Scientist: The target is a DUF1436 domain-containing protein from Asaia.

Target sequence: MSIVERRYWANIKMNEKFINVKTHSGYRIFQYDYSGENIYLSPEVNNIDFGLAILSALGASRFVLPAPRNDVVVHPDVEYDAPLHNYILTEERYKKWVTETMEKFGYKTKKAMFKNMKNCDVVKSAKDIKIRPWFHDKLESWSLDGISEEDNVVIPVDSSAEEIGVAARLALSRCI

Starting minibinder sequence: SSKLLKRIEAEWIRDLVMYIEDVLKHSGDKKLYKEFMKAIKEIDDDSDDDEIDEKAKELIKKFYKKVAKLQRQGYEEDN

Predicted structure:
């Protein structure tokens, strides 16, 4: 009988033409939340504006299960949203994001957009904000293979927007 | 990390596989969880790399229905 601790999530993707900051939501496993933020920034964005986008995405992060249950103890902040993890809708959301982002930035192929794309996740807890770099192990996906706990950038939970932007830049520099 | 997850090309597919595994692991339905993990292993053992994403999508489709049924049953018992 342990209650899962409250967390807030965001995702950062970056290539040569954009930084994309999205809200992620879930409970133990998190993914893009269609009801949250989806923010595009210049790769040259200043640290304050970068940090503000990350804070906005984190602020929209939901603690989500697909349906109520009273046979287990869940965190009191839990919301219910069956569509969030629906596989048909998830595929549609992904394809829409790819199509819209390619069009917005003038990419002719997925390969061109994904080729050197960096990926970080952001986890906010009661203690800290942790920004985790990832390994680009497939064209359209990333893993933590070769990434250690020491690669994570950990900052105080009450860090300023500028400090968050600096930390995100550092985490991006550690992507492999 | 799971061998199958590293072979999946698309991030959204990896996310859903991880989600279904997590739900089944914490469902109390040990039989269904074992079925899922067995299906994962069979895809990993028996599939060429260019088949992985389609096989993983089929796995997701099959087990999503079972997860949805399990969640509805738990909901009805609670309310």
């Amino acid at each position: 009988m342990s209650i899962v601790e409250r967390r807030y999530w965001a995702n950062i993707k970056m290539n040569e033409k954009f930084i994309n900051v999205k809200t992620h939501s879930g409970y133990r496993i998190f993914q893009y939340d269609y009801s949250g933020e989806n923010i595009y920034l210049s790769p040259e964005v200043n640290n304050i504006d970068f940090g503000l986008a990350i804070l906005s995405a984190l602020g929209a992060s939901r603690f989500v299960l697909p349906a109520p249950r009273n046979d287990v103890v869940v965190h009191p902040d839990v919301e219910y949203d069956a569509p969030l993890h629906n596989y048909i809708l998830t595929e549609e959301r992904y394809k829409k994001w790819v199509t819209e982002t390619m069009e917005k930035f003038g990419y002719k192929t997925k390969k061109a957009m994904f080729k050197n794309m960096k990926n970080c996740d952001v986890v906010k807890s009661a203690k800290d904000i942790k920004i985790r770099p990832w390994f680009h192990d497939k064209l359209e996906s990333w893993s933590l293979d070769g990434i250690s706990e020491e690669d994570n950038v950990v900052i105080p939970v009450d860090s300023s927007a500028e400090e968050i932007g600096v930390a995100a830049r550092l985490a991006l520099s550690r992507c492999i | 990390s799971s061998k199958l997850l590293k072979r999946i090309e698309a991030e959204w597919i990896r996310d859903l596989v991880m989600y279904i595994e997590d739900v089944l692991k914490h469902s109390g339905d040990k039989k269904l969880y074992k079925e899922f993990m067995k299906a994962i292993k069979e895809i990993d053992d028996d599939s060429d790399d260019d088949e992985i994403d389609e096989k993983a999508k089929e796995l997701i489709k099959k087990f999503y229905k079972k997860v949805a049924k399990l969640q509805r049953q738990g909901y009805e018992e609670d309310n």

All structures and effects discussed here are predicted, and none rests on a binding measurement.

Does the binder's R14K variant lose or gain affinity relative to the starting design?

Colleague: It is predicted to gain affinity, and it becomes the parent. Like the arginine, Lys14 in the binder's second helix forms a salt bridge with target Asp137 and hydrogen bonds to Ser141 and the Trp142 backbone. Nearby, the backbone of binder Ile8 and Glu9 gains hydrogen bonds to target Ser141, while Glu9 leaves target Lys138. The slimmer lysine may let the two loops settle together.

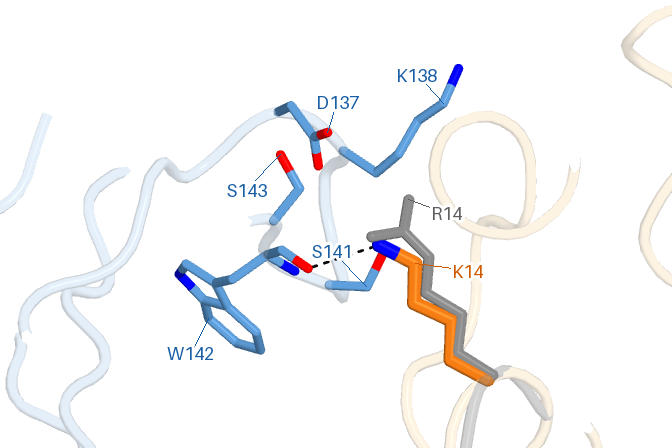
R14K is shown near target Asp137, Ser141 and Trp142, with the old side chain gray, the new one orange and target residues blue. Throughout, dashed lines are the polar contacts of just the one model drawn; the text follows the consensus of the predictions, so the two can differ.

Scientist: Does binding get worse or better with Y19R and E77K together?

Colleague: Much worse, by prediction. In the binder's second helix, Tyr19 rests against target His85. Arg19 keeps that contact and hydrogen bonds to target Gln31, but binder Asp15 loses its packing there. Binder position 77 only grazes target Asn70 with either side chain. Losing the aromatic ring may be costly, though the two substitutions cannot be separated.

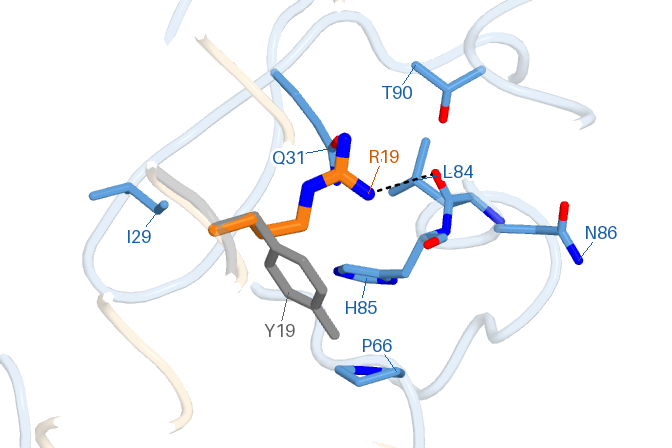
Y19R is shown with target Gln31 and His85.

Scientist: Is Q71Y likely to hurt the interaction?

Colleague: No, it should help, and the model makes this the new parent. Gln71, in the binder's fourth helix, touches only target Pro66. Tyr71 also covers Ala67 and Arg69 in the same loop. A broad ring probably suits the nonpolar surfaces of proline, alanine and the arginine stem.

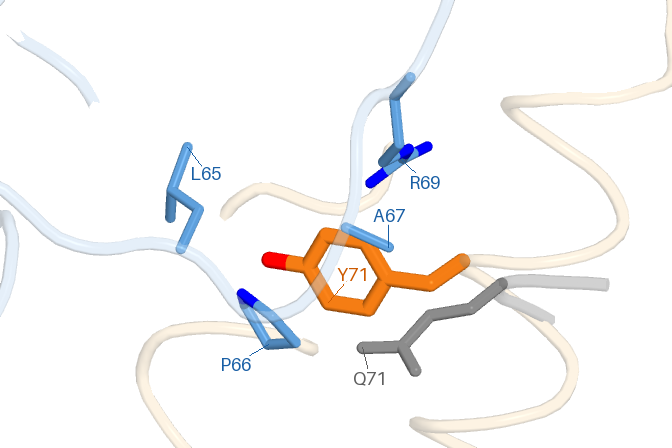
Q71Y is shown with target Pro66, Ala67 and Arg69.

Scientist: True or false: E9W strengthens binding.

Colleague: False; predicted binding gets weaker. Glu9, in the loop before the binder's second helix, packs against target Leu139 and hydrogen bonds to the backbone of Leu139 and Glu140, while its own backbone bonds to Ser141. Trp9 gives all this up to lean on target Lys138. Those hydrogen bonds apparently outweigh the drawback of placing a negative charge near target Glu140.

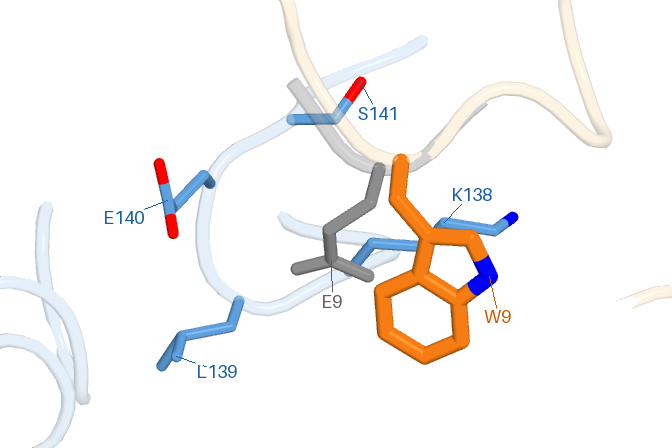
E9W is shown with target Lys138, Leu139, Glu140 and Ser141.

Scientist: Does the variant with Y64H and D78A lose or gain affinity?

Colleague: Neither, in the prediction, so the parent stays. In the fourth helix, binder Tyr64 lies against target Asn86 and Tyr87, and the smaller histidine keeps only Tyr87. In the binder's tail, Asp78 has no lasting contact, whereas Ala78 meets target Asn70. The effects may cancel, or both may be minor.

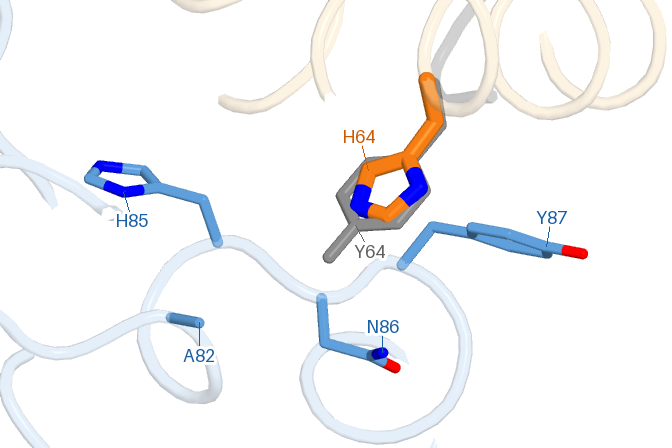
Y64H is shown with target Asn86 and Tyr87.

Scientist: Is binding worse or better with K6Y?

Colleague: Worse, the model suggests. Lys6, in the binder's first helix, forms a salt bridge with target Asp145. Tyr6 abandons that partner and packs on target Ser143. A salt bridge appears between binder Lys57 and target Glu91, but evidently does not compensate. Losing the polar link to Asp145 is a plausible cause.

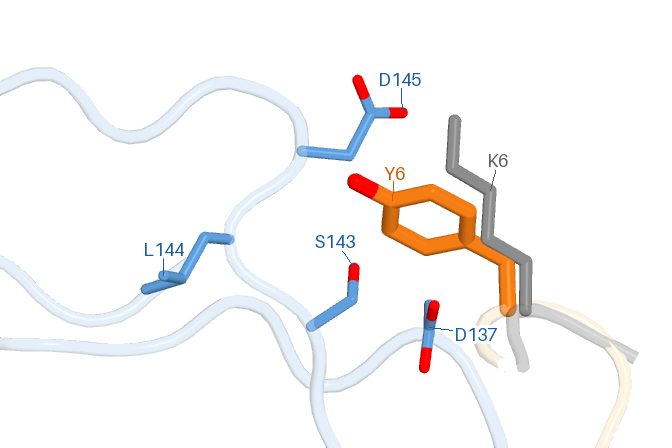
K6Y is shown with target Ser143 and Asp145.

Scientist: Would H26F with Y75F hurt the interaction?

Colleague: No, the predicted interaction stays about the same. Binder His26, in the second helix, packs against target Arg28 and hydrogen bonds to it, while phenylalanine keeps only the packing. Binder Tyr75, in the fourth helix, rests on target Pro68, whereas Phe75 just brushes Pro68 and Asn70. Neither polar group seems essential, but the pair is not kept.

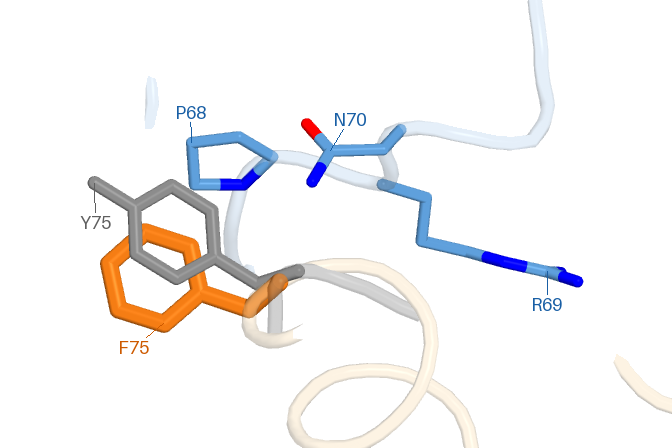
Y75F is shown with target Pro68, Arg69 and Asn70.

Scientist: True or false: Y71F with G74K strengthens binding.

Colleague: False; computed binding is essentially unchanged. Binder Phe71 covers target Pro66, Ala67 and Arg69 just as tyrosine does, suggesting that the ring matters more than the hydroxyl. Further along that helix, Gly74 is in faint contact with target Asn70, and Lys74 finds no stable partner.

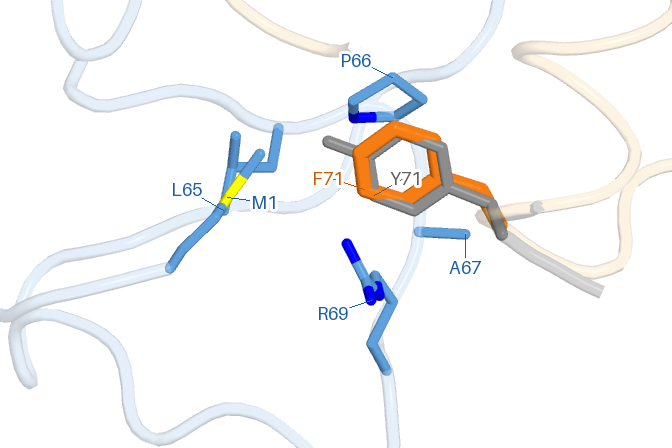
Y71F is shown with target Pro66, Ala67 and Arg69.

Scientist: Does K6N lose or gain affinity against the parent?

Colleague: Neither is expected. Binder Asn6 replaces the salt bridge to target Asp145 with a hydrogen bond, and binder Lys14 loses its salt bridge with target Asp137. Taken with the tyrosine result, this suggests that position 6 benefits from a polar link to Asp145 but need not be charged.

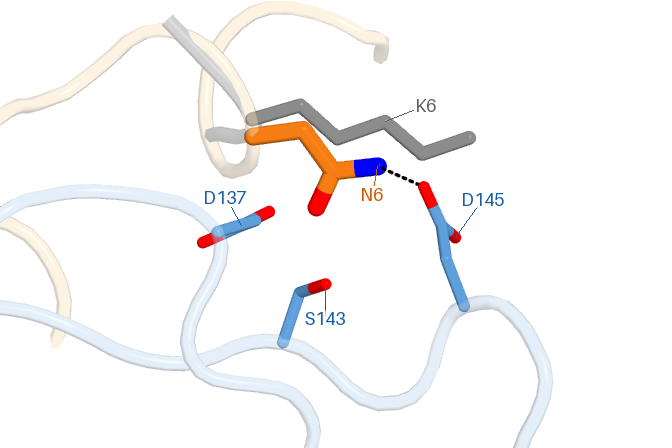
K6N is shown with target Asp137, Ser143 and Asp145.

Scientist: Does binding get worse or better with Y75F alone?

Colleague: Most likely neither, going by the model. Binder Tyr75 packs on target Pro68, and Phe75 holds no consistent contact. That packing therefore seems to contribute little, in keeping with the earlier paired variant.

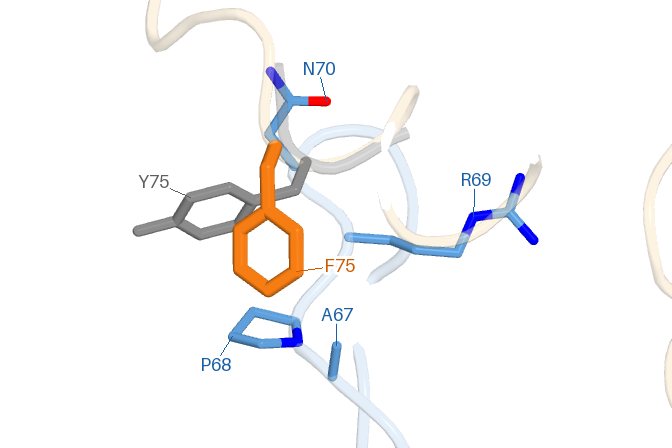
Y75F is shown beside target Pro68 and Asn70.

Scientist: Is D22Y likely to hurt the interaction?

Colleague: Yes, it is predicted to hurt badly. Asp22, in the binder's second helix, forms a salt bridge with target Arg28 and packs against it and Ile29. Tyr22 keeps only the packing on Arg28, and the binder shifts. Binder Lys6, Asp15 and Leu16 lose packing on target Asp145, Gln31 and Thr90, respectively. New contacts, including a salt bridge from binder Glu9 to target Lys138, do not make up for it. The small acidic side chain probably helps hold the helix in place.

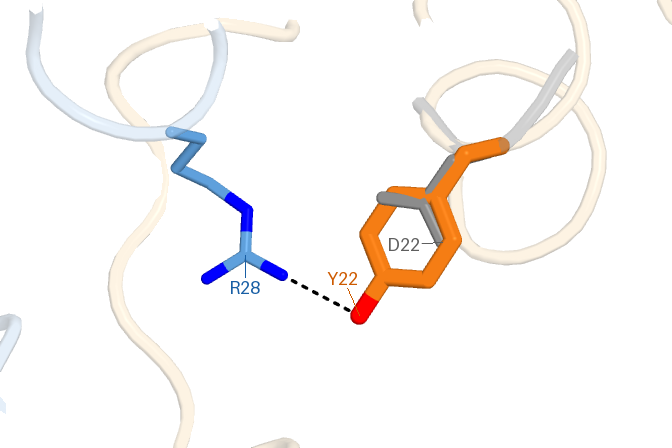
D22Y is shown with target Arg28, with the old binder overlaid on the new pose.

Scientist: True or false: Y71I strengthens binding.

Colleague: False; modelled binding weakens. Binder Ile71 still touches target Pro66 and Ala67 but no longer reaches Arg69. Both aromatic side chains reach that arginine, while glutamine and isoleucine do not, so a flat ring seems to offer more than hydrophobicity alone.

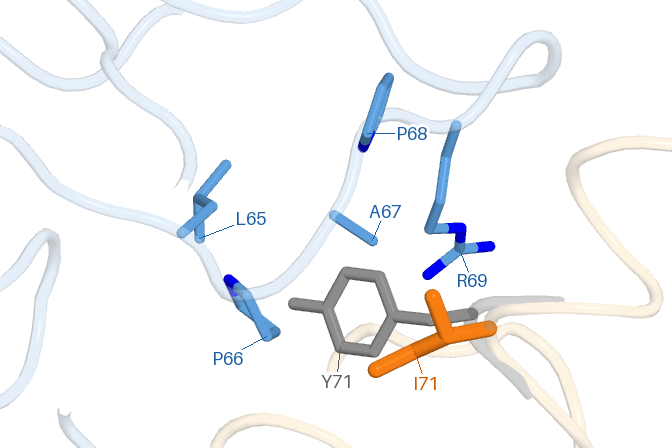
Y71I is shown with target Pro66, Ala67 and Arg69.

Scientist: Does the Y64Q variant lose or gain affinity?

Colleague: The prediction shows neither gain nor loss. Binder Gln64 trades the tyrosine's packing on target Asn86 and Tyr87 for a hydrogen bond to the Tyr87 backbone. This position appears able to use either a ring or a polar side chain.

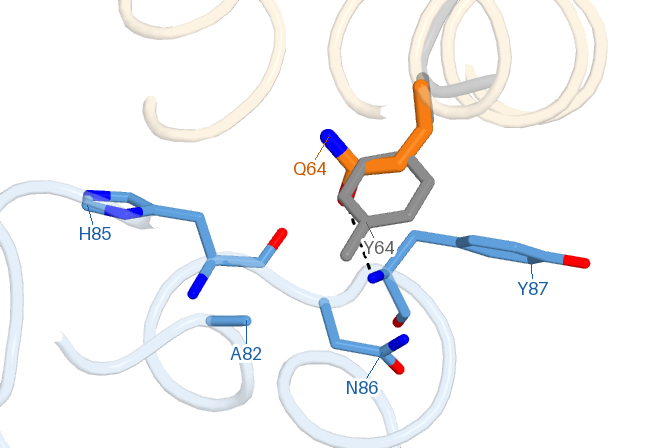
Y64Q is shown with target Asn86 and Tyr87.

Scientist: Is binding worse or better with K14L?

Colleague: Far worse, in the model. Leucine cannot reproduce binder Lys14's salt bridge with target Asp137 or its hydrogen bonds to Ser141 and the Trp142 backbone. It only skims Trp142, and the binder moves. Since the K6N variant tolerates losing that salt bridge, the damage probably comes from losing the whole polar network.

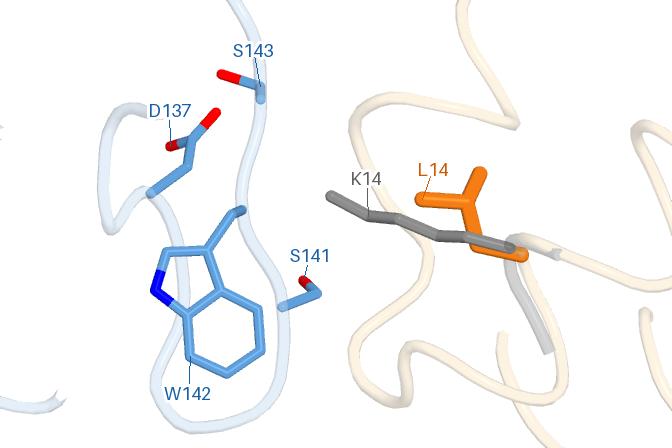
K14L is shown with target Asp137, Ser141 and Trp142.

Scientist: Would L16M with E77K hurt the interaction?

Colleague: No, the pair is predicted to help, and both substitutions pass into the new parent. In the second helix, binder Leu16 packs on target Tyr87 and Thr90, and the longer, more flexible methionine also reaches His85. In the tail, Glu77 has no regular partner, whereas Lys77 lies against target Asp71, where a positive charge may be welcome. Neither substitution can take the credit alone.

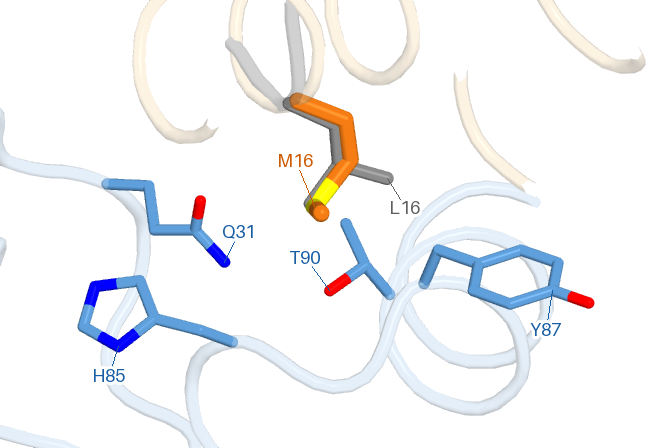
L16M is shown with target His85, Tyr87 and Thr90.

Scientist: True or false: E9R with D22Y strengthens binding.

Colleague: False; predicted binding gets much weaker. Binder Arg9 loses the glutamate's hydrogen bonds and only grazes target Lys138, Glu140 and Ser141. Binder Tyr22 packs on target Arg28 and Ile29 but lacks the salt bridge. The binder shifts, and its His26 loses contact with Arg28. D22Y is already very damaging alone, so the share due to E9R is unclear.

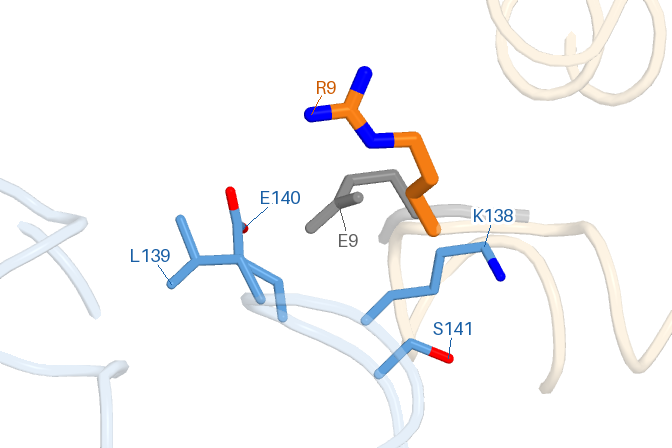
E9R is shown with target Lys138, Leu139, Glu140 and Ser141.

Scientist: Which design comes out best overall?

Colleague: The one carrying R14K, L16M, Q71Y and E77K. It is predicted to bind far better than the starting design, and its interface is modelled with confidence.

Final sequence: SSKLLKRIEAEWIKDMVMYIEDVLKHSGDKKLYKEFMKAIKEIDDDSDDDEIDEKAKELIKKFYKKVAKLYRQGYEKDN

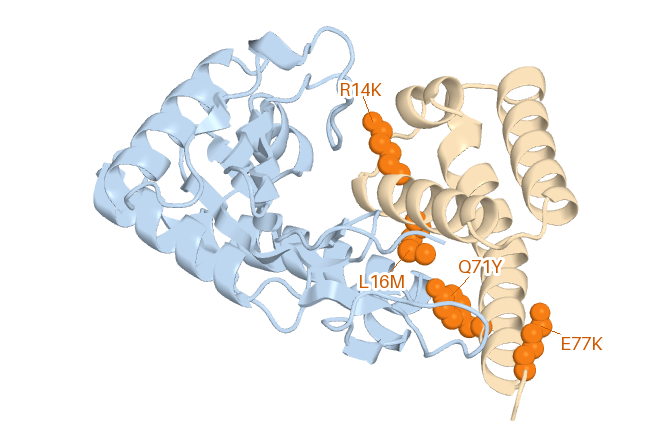
The whole final complex is shown with the target pale blue, the binder pale orange and the side chains that differ from the start as orange spheres.

Scientist: What does this target want from a binder?

Colleague: The predictions favor polar anchors at both ends of the binder's second helix. At one end, binder Glu9 and Lys14 hydrogen bond to the target loop from Leu139 to Trp142, and lysine or asparagine at position 6 engages target Asp145. At the other, binder Asp22 pairs with target Arg28.

Between them, the favored design packs Met16 against target His85, Tyr87 and Thr90, and Tyr19 against His85. Binder Trp12 lies on target Thr90, Glu91 and Tyr94, and binder Glu11 pairs with target Lys13, though neither is varied here. Binder position 71 does best with an aromatic ring spanning target Pro66, Ala67 and Arg69. Lys77 beside target Asp71 may help, while binder positions 26, 64, 74, 75 and 78 appear tolerant of the substitutions tried.

The predictions argue against aromatic bulk at binder positions 6, 9 and 22, leucine at 14, isoleucine at 71 and, less certainly, arginine at 19. On this surface, they favor extending the packing while keeping the polar anchors intact.